# Fitting a helical minibinder to an alpha-amylase surface

A surface made largely of alanine, valine and leucine offers few polar groups to steer a partner into place. A binder must match its shape closely enough to exclude water while accommodating the charges around it. This was the problem posed by a mostly helical site on an alpha-amylase from Oscillospiraceae.

Target sequence: MRRIEVRRGVVRYEKERSDLVQEAVVTLAQRAAMALEDDEAAKVGALFPQWMPGTAYKTGERISDAEGNLYRVVQDHTAQADWPMDRTPALYTPLGVTEENPEEIPEWRQPLGAEDAYHTGDRVKYQGKTYECTEDNNVWAPDVRGWTEVTE

Starting binder, 71 residues: QLLKDVQIALKLLFDKLSKDEQEEMKKFLIEEFGVSEEEAEEILENGMENEEYFYKFMMAFIYLESIKENR

Backbone model:
């Protein structure tokens, strides 16, 4: 019966053809993703190269992390394991930030010293609220010193 | 997650195509798979609904890219 033999042959052919089609389709999707605006590109982060320590990146590249978050490289560098994209704003800008946080107000983090202390005008989130720093070289938590709650 | 992102990216790409390009994909579906014009339109509009529709949708994209490369 042609349907039975064709079905077996078709299934085997479609599996092999499906593997080749998947490779071609992934390549096409990656090319399409390269043309997307940043807001759209962030929705398909898995189509972009995944960040790897030791890789040389150039300004303007869009690179994903293992969770599918997408970042733009903002200066040429070689990736270092100690400088992951979510903690290295000098090298990477997160993409697809929602409009409620387009400039992304970060969570407050305990500064280690002067290099990461907060400065007047900096904004952070802390315990569900937004604060603006009122002192330079501020190492204090927002509920301790040097911050004013931003009410809206 | 990769397959979902591929589906999203291809739908975004399809929506940005010209009417002529969309017609080429529809023509391919009718000719290659023997589907009606109405089913071809359903595949192009709803290609993410099931695997059979998505497979045909992907093949139509590969066809379109092949004719663009030859131009």
């Amino acid at each position: 019966m042609r349907r039975i033999e064709v079905r077996r042959g078709v299934v085997r052919y479609e599996k092999e053809r499906s593997d080749l089609v998947q490779e071609a389709v992934v390549t096409l999707a990656q090319r399409a993703a390269m043309a997307l605006e940043d807001d759209e590109a962030a929705k398909v982060g898995a189509l972009f190269p995944q960040w790897m320590p030791g890789t040389a990146y150039k300004t303007g590249e869009r690179i994903s992390d293992a969770e599918g978050n997408l970042y733009r490289v903002v200066q040429d560098h070689t990736a270092q394991a100690d400088w992951p994209m979510d903690r290295t704003p000098a090298l990477y800008t997160p993409l697809g930030v929602t409009e409620e946080n387009p400039e992304e107000i970060p969570e407050w983090r305990q500064p280690l010293g002067a290099e990461d202390a907060y400065h007047t005008g900096d904004r952070v989130k802390y315990q569900g609220k937004t604060y603006e720093c009122t002192e330079d070289n501020n190492v204090w938590a927002p509920d301790v010193r040097g911050w004013t709650e931003v009410t809206e | 997650q990769l397959l979902k992102d591929v589906q999203i990216a291809l739908k975004l790409l399809f929506d940005k195509l010209s009417k002529d390009e969309q017609e080429e994909m529809k023509k391919f579906l009718i000719e290659e798979f023997g589907v009606s014009e109405e089913e071809a339109e359903e595949i192009l509009e709803n290609g993410m609904e099931n695997e059979e529709y998505f497979y045909k949708f992907m093949m139509a994209f590969i066809y379109l890219e092949s004719i663009k490369e030859n131009r």

All structures and effects described here came from computation, and none was measured. Each variant was built from and compared with the working design, the best one up to that point.

## Helices 1 and 4 on the nonpolar face

The first variant changed binder leucine 12 to isoleucine and glutamate 51 to serine. Leu12 had rested on target Leu36, while Glu51 had no stable contact. With both in the sequence, predicted affinity was about the same, and the starting design stayed. Ile12 lay against target Glu40 instead, Ser51 made no lasting contact, and binder Glu69 gained a salt bridge to target Arg31.

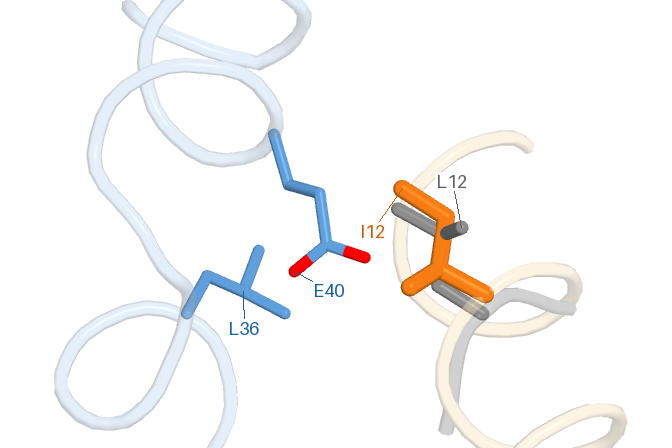
Leucine 12 to isoleucine near target Leu36 and Glu40, with the old side chain gray, the new one orange and the target's residues blue. Only one of the repeated predictions is pictured each time, with dashes for its possible hydrogen bonds; only those that persist from model to model count as bonds in the text.

Next came aspartate 5 to phenylalanine, valine 6 to methionine, phenylalanine 61 to threonine and isoleucine 62 to tyrosine. Asp5 had touched target Val44, Ala46 and Leu47 and hydrogen-bonded to the Ala46 backbone. Val6 had met target Ala29, Phe61 had covered Leu28, and Ile62 had grazed Val21, Ala24 and Val25. The set made for a worse predicted binder and was dropped. No reliable pose emerged, perhaps because both contacting helices had been reshaped at once.

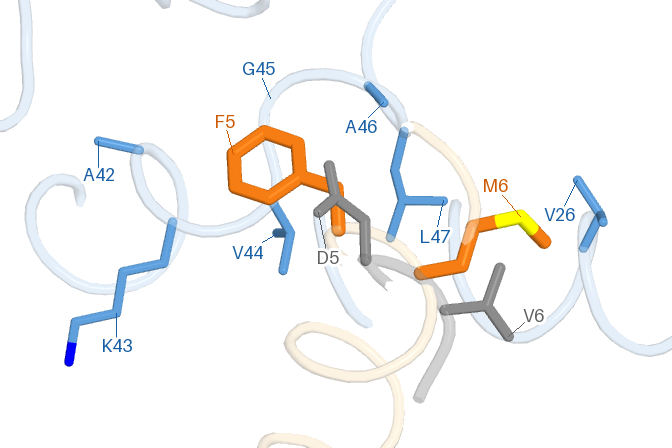
Aspartate 5 to phenylalanine and valine 6 to methionine, laid onto the earlier pose near target Val26 and Val44 to Leu47.

Another variant combined leucine 2 to isoleucine, aspartate 5 to glutamate, leucine 10 to proline and leucine 13 to phenylalanine. Besides the Asp5 contacts, the old residues had touched target Ala46 (Leu2), Leu28 and Ala29 (Leu10), and Ala32 (Leu13). It was expected to leave the binder less able to bind and was discarded. Its placement was uncertain. Proline, which lacks the amide hydrogen a helix needs, was a plausible cause.

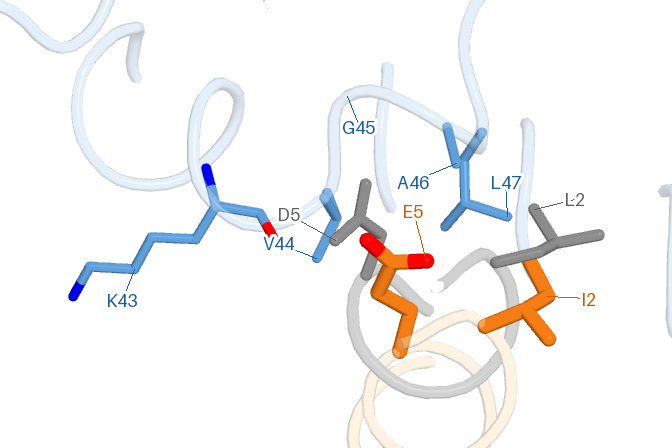
Aspartate 5 to glutamate and leucine 2 to isoleucine near target Val44, Ala46 and Leu47.

Leucine 12 to isoleucine returned with isoleucine 62 to leucine, glutamate 65 to aspartate and glutamate 69 to arginine. Leu12 had touched target Leu36 and Ile62 had skimmed the surface. Glu65 had met target Leu28 and paired with Arg31, while Glu69 had no regular partner. Predicted affinity rose, and this became the working design.

Leu62 settled on target Ala24 and Val25, and Ile12 on Glu40. Binder Leu2 and Leu3 reached target Val26 and Gln22, and Asp5 added a hydrogen bond to the Gly45 backbone, though Leu10 left Leu28 and Ala29. Asp65 kept Leu28 without the salt bridge, and Arg69 sat near the like charge of Arg31. Better packing may have outweighed these costs.

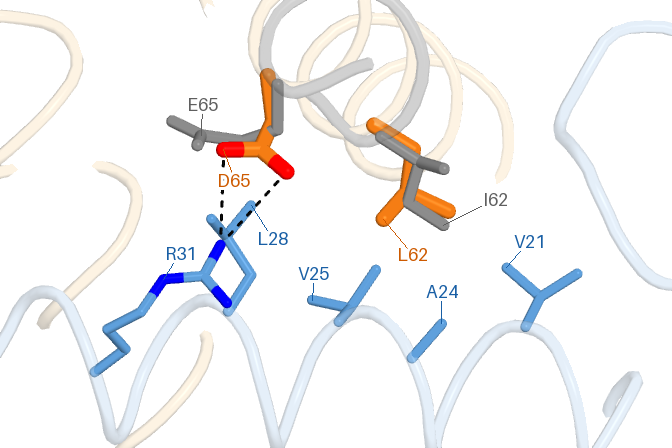
Isoleucine 62 to leucine and glutamate 65 to aspartate near target Ala24, Val25, Leu28 and Arg31.

Aspartate 5 to tyrosine was then paired with leucine 10 to valine. Asp5 had bonded to the backbone of target Gly45 and Ala46, and Leu10 now rested on Val25. The pair made for a weaker modelled binder and was not kept. Tyr5 touched Ala46 and Leu47 without those bonds, Val10 hardly reached Val25, and binder Leu2 and Leu3 lost target Ala46 and Gln22. Helix 1 had apparently loosened.

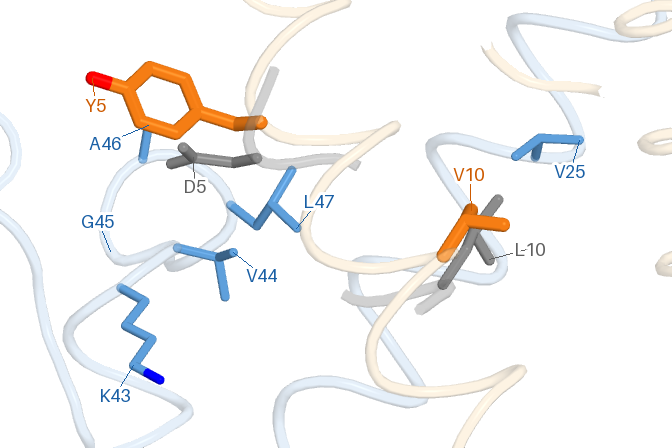
Aspartate 5 to tyrosine and leucine 10 to valine near target Val25, Ala46 and Leu47.

## The periphery and the surface around target Tyr13

Glutamate 45 to alanine and tyrosine 53 to alanine removed binder side chains with no consistent target contact. The variant was predicted to bind about as well, so the working design stood. Neither alanine engaged the target, suggesting that these positions contributed little directly.

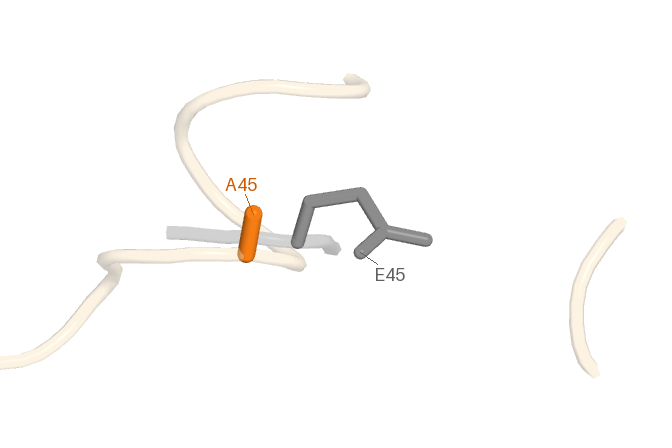
Glutamate 45 to alanine, with no target residue close enough to be drawn.

Valine 35 to phenylalanine and lysine 56 to tyrosine also replaced residues without stable contacts. Once they were in, computed affinity was higher, and both were carried forward. The pose shifted. Loop residue Phe35 stayed clear of the target, but Tyr56 lay against target Tyr13 and hydrogen-bonded to its backbone. Binder Glu51 also bonded to Tyr13 and formed a salt bridge with target Lys15. This extension of the interface probably helped.

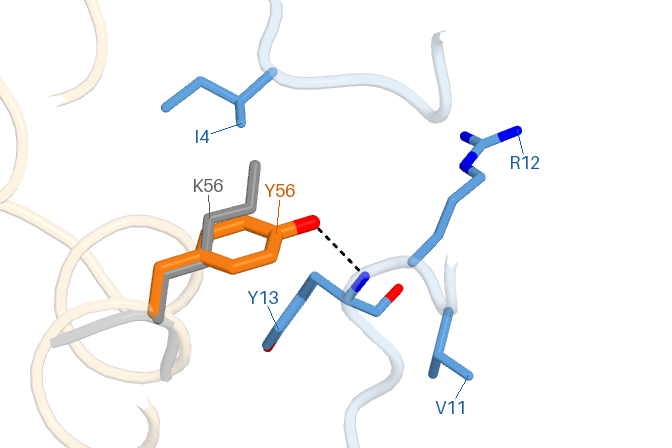
Lysine 56 to tyrosine near target Val11, Arg12 and Tyr13, with the old binder laid onto the new pose.

The following variant carried isoleucine 43 to tyrosine, glutamate 52 to tryptophan and methionine 58 to histidine. Ile43 had no steady partner, Glu52 had touched target Tyr13, and Met58 had covered Val21, Gln22 and Val25. It made for a far worse predicted binder and was rejected. No dependable pose was found. A rigid, polar histidine may have suited the valines poorly.

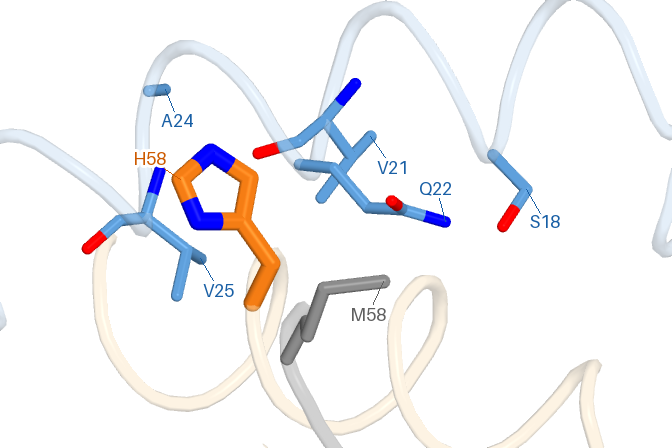
Methionine 58 to histidine, laid onto the earlier pose near target Val21, Gln22 and Val25.

Glutamate 52 to tryptophan was retried with lysine 16 to histidine. Glu52 had leaned on target Tyr13, and Lys16 had formed a salt bridge with Glu40. The binder was expected to be much less able to bind, and neither replacement stayed. In a shifted pose, Trp52 found no partner and the shorter, mostly neutral His16 scarcely reached Glu40. Hydrogen bonds from binder Asp5 to target Gly45 and from Glu51 to Tyr13 also disappeared. These polar losses may have added up.

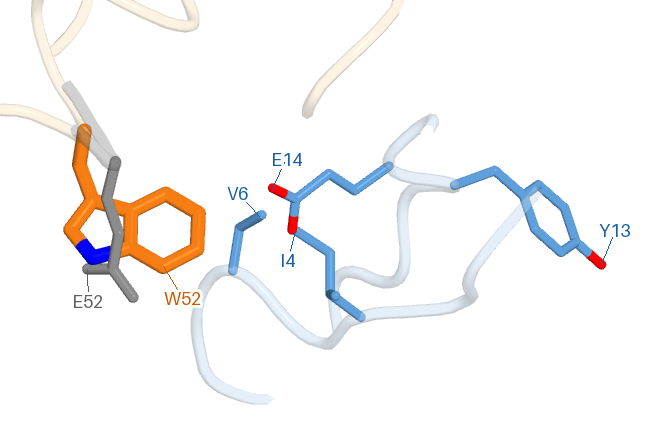
Glutamate 52 to tryptophan near target Tyr13 and Glu14.

## The central helices and their flanks

Aspartate 5 to tyrosine reappeared with leucine 13 to alanine and phenylalanine 33 to tyrosine. Asp5 still held its backbone bonds, Leu13 had touched target Ala32, and Phe33 had brushed Val11. With these in place, predicted affinity increased, giving a new working design.

Tyr5 covered target Val44, Ala46 and Leu47, while Ala13 and Tyr33 only grazed Ala32 and Arg12. As the pose moved, binder Leu10 traded Val25 for Leu28 and Ala29, Tyr55 met Lys15, and Glu51 left Tyr13. Tyr5 had earlier been part of a weaker variant, so its value probably depended on its neighbours, such as an intact Leu10.

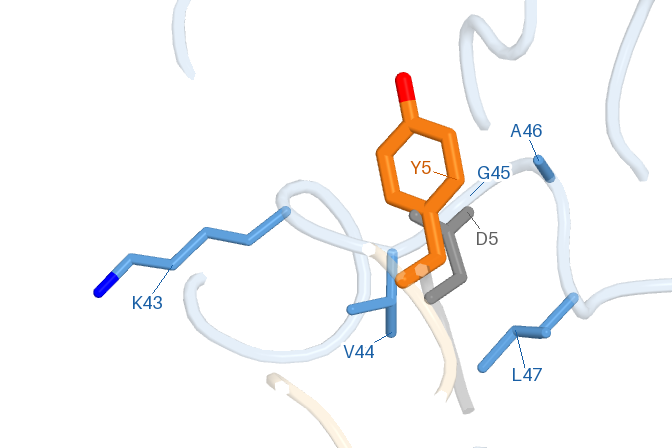
Aspartate 5 to tyrosine near target Val44, Ala46 and Leu47.

Methionine 58 to tyrosine and leucine 62 to tyrosine followed. Met58 had rested on target Val25, and Leu62 on Ala24, Val25 and Leu28. The pair made for a poorer modelled binder and was set aside. The pose changed, with Tyr58 taking over that patch and Tyr62 left just brushing Leu28. Two rings one helical turn apart may have competed for space.

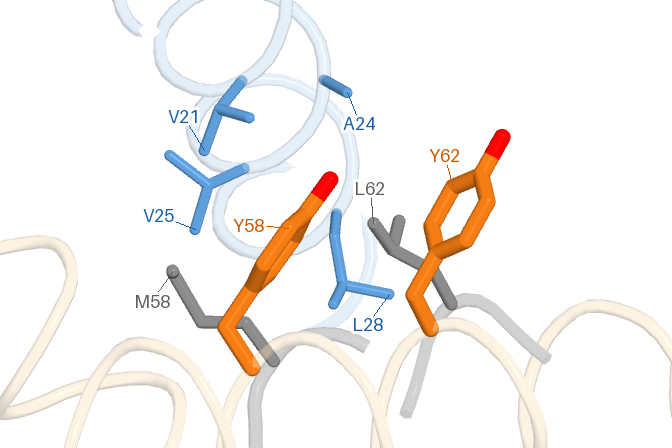
Methionine 58 to tyrosine and leucine 62 to tyrosine near target Ala24, Val25 and Leu28.

One variant joined tyrosine 5 to methionine, alanine 9 to tyrosine, glutamate 51 to aspartate and glutamate 52 to lysine. Tyr5 had covered target Val44, Ala46 and Leu47, Ala9 had met Val44, Glu51 had paired with Lys15, and Glu52 was by now free. It was predicted to bind far less well and was dropped. Met5 kept the same partners, but Asp51 and Lys52 had none. Tyr9 reached target Ala29, Ala32, Leu36 and Leu47, and its bulk may have driven the shift that took Leu10 off Leu28 and Ala29.

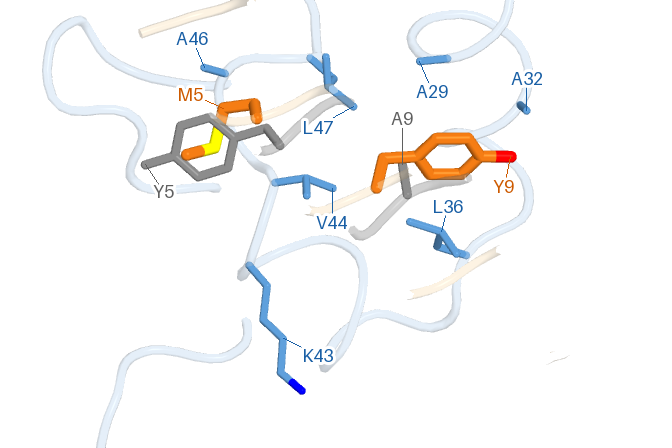
Tyrosine 5 to methionine and alanine 9 to tyrosine near target Ala29, Ala32, Leu36, Val44 and Leu47.

Leucine 2 to phenylalanine, alanine 9 to glutamate and glutamate 51 to phenylalanine came next. Leu2 had skimmed target Val26, Ala46 and Leu47, while Ala9 and Glu51 had met Val44 and Lys15. Computed affinity fell sharply, and the working design stayed. The complex could not be placed with confidence. Burying a charge at position 9 would be costly, as might losing the salt bridge.

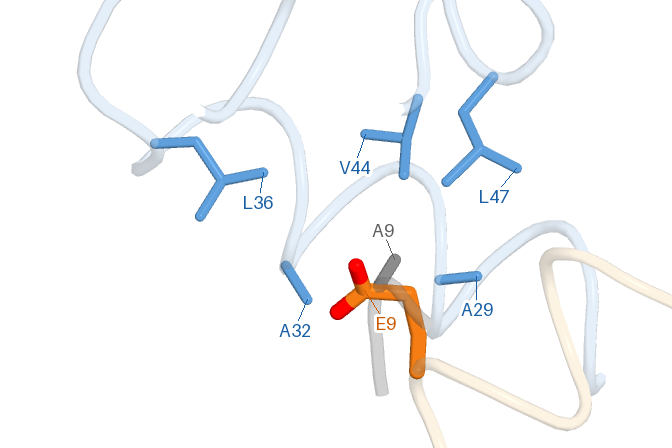
Alanine 9 to glutamate near target Ala29, Ala32, Leu36, Val44 and Leu47.

Valine 6 to isoleucine was combined with phenylalanine 54 to tryptophan. Val6 had touched target Val26 and Ala29, and Phe54 had no lasting contact. Together they made for a better predicted binder and were adopted. In an adjusted pose, Ile6 kept the same partners and Trp54 just reached target Val25. Fuller nonpolar packing was possible, but the contacts did not clearly explain the gain.

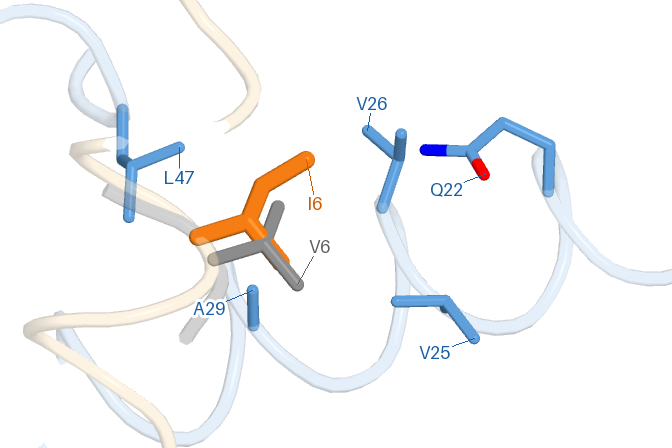
Valine 6 to isoleucine near target Val25, Val26 and Ala29.

Isoleucine 12 to phenylalanine came with leucine 62 to glutamine. Ile12 had lain on target Leu36 and Glu40, and Leu62 on Ala24, Val25 and Leu28. The variant was expected to bind less well and was not retained. Phe12 added target Lys43, but as the pose moved, Gln62 only skimmed its patch and binder Met59 lost target Val21. A polar amide was probably a poor substitute for leucine there.

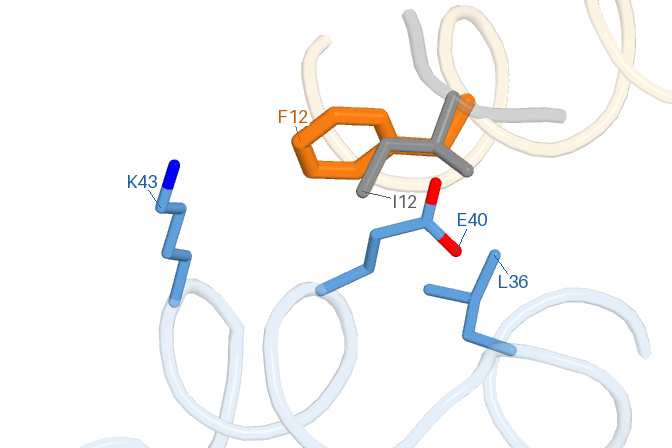
Isoleucine 12 to phenylalanine near target Leu36, Glu40 and Lys43.

Lysine 16 to arginine and methionine 58 to phenylalanine altered the partners of target Glu40 and Val25, respectively. With both present, predicted affinity was lower, and they were discarded. Phe58 still met Val25 in a shifted pose, but Arg16 only brushed target Ala35, Leu36 and Glu40. Keeping the charge had not kept the salt bridge, suggesting that geometry mattered too.

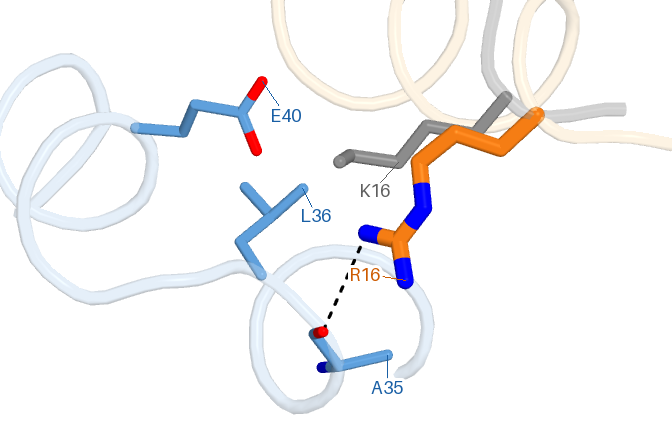
Lysine 16 to arginine near target Ala35, Leu36 and Glu40.

Tyrosine 5 to methionine was tried again with leucine 10 to tyrosine and tyrosine 56 to leucine. Tyr5 had covered target Val44, Ala46 and Leu47, Leu10 had met Leu28 and Ala29, and Tyr56 no longer had a steady partner. The set made for a much worse modelled binder and was rejected. Met5 and Tyr10 kept those contacts, Tyr10 added packing and a backbone hydrogen bond at target Val25, and Leu56 stayed free. Binder Ile6 lost target Val26, which hinted at crowding but hardly explained so large a drop.

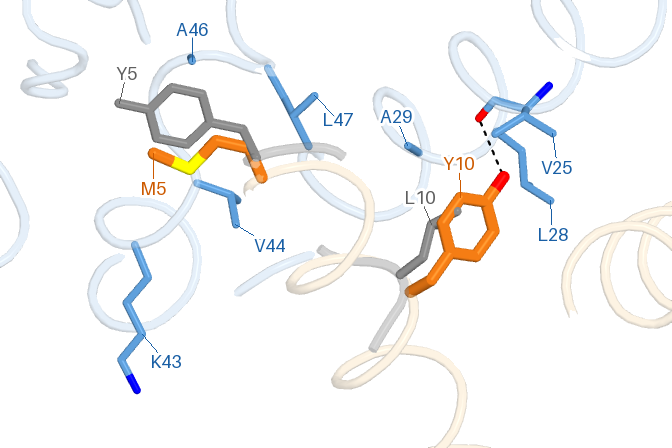
Tyrosine 5 to methionine and leucine 10 to tyrosine near target Val25, Leu28, Ala29, Val44 and Leu47.

## The whole interface

The best design was the one that had introduced Ile6 and Trp54. It was predicted to bind far better than the start, with a confidently modelled interface.

Final binder: QLLKYIQIALKIAFDKLSKDEQEEMKKFLIEEYGFSEEEAEEILENGMENEEYWYYFMMAFLYLDSIKRNR

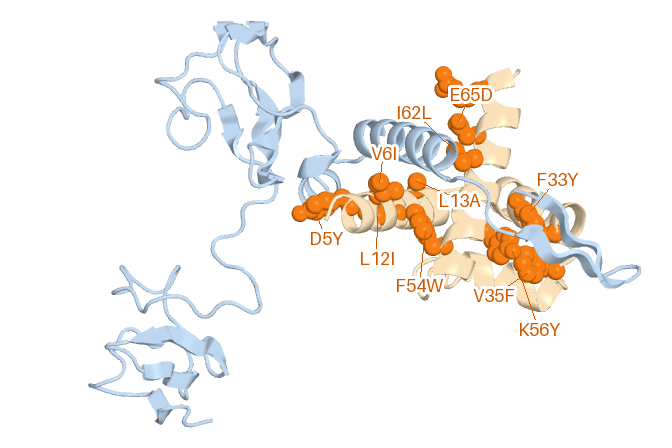
The final complex, with the target pale blue, the binder pale orange and side chains that differ from the start as orange spheres.

Because replacements came in groups, the preferences at single positions remained inferences. On binder helix 1, the predictions favored Tyr5 over target Val44, Ala46 and Leu47, with Ile8 and a small Ala9 beside Val44. They favored medium aliphatic side chains elsewhere: Ile6 on target Val26 and Ala29, Leu10 on Leu28 and Ala29, and Ile12 on Leu36 and Glu40. Lys16 supplied the salt bridge to Glu40.

On helix 4, they favored nonpolar cover, with Met58 on target Val25, Met59 on Val21, Phe61 on Leu28, and Leu62 across Ala24, Val25 and Leu28. Asp65 paired with target Arg31 in the final pose, where nearby Arg69 seemed tolerated despite its like charge.

The predictions disfavored variants with proline in helix 1, bulk or charge at position 9, rings at 58, tyrosine or glutamine at 62, or any tested substitute for Leu10 or Lys16. Overall, they favored a close nonpolar fit across the target's helices, flanked by salt bridges to Glu40 and Arg31.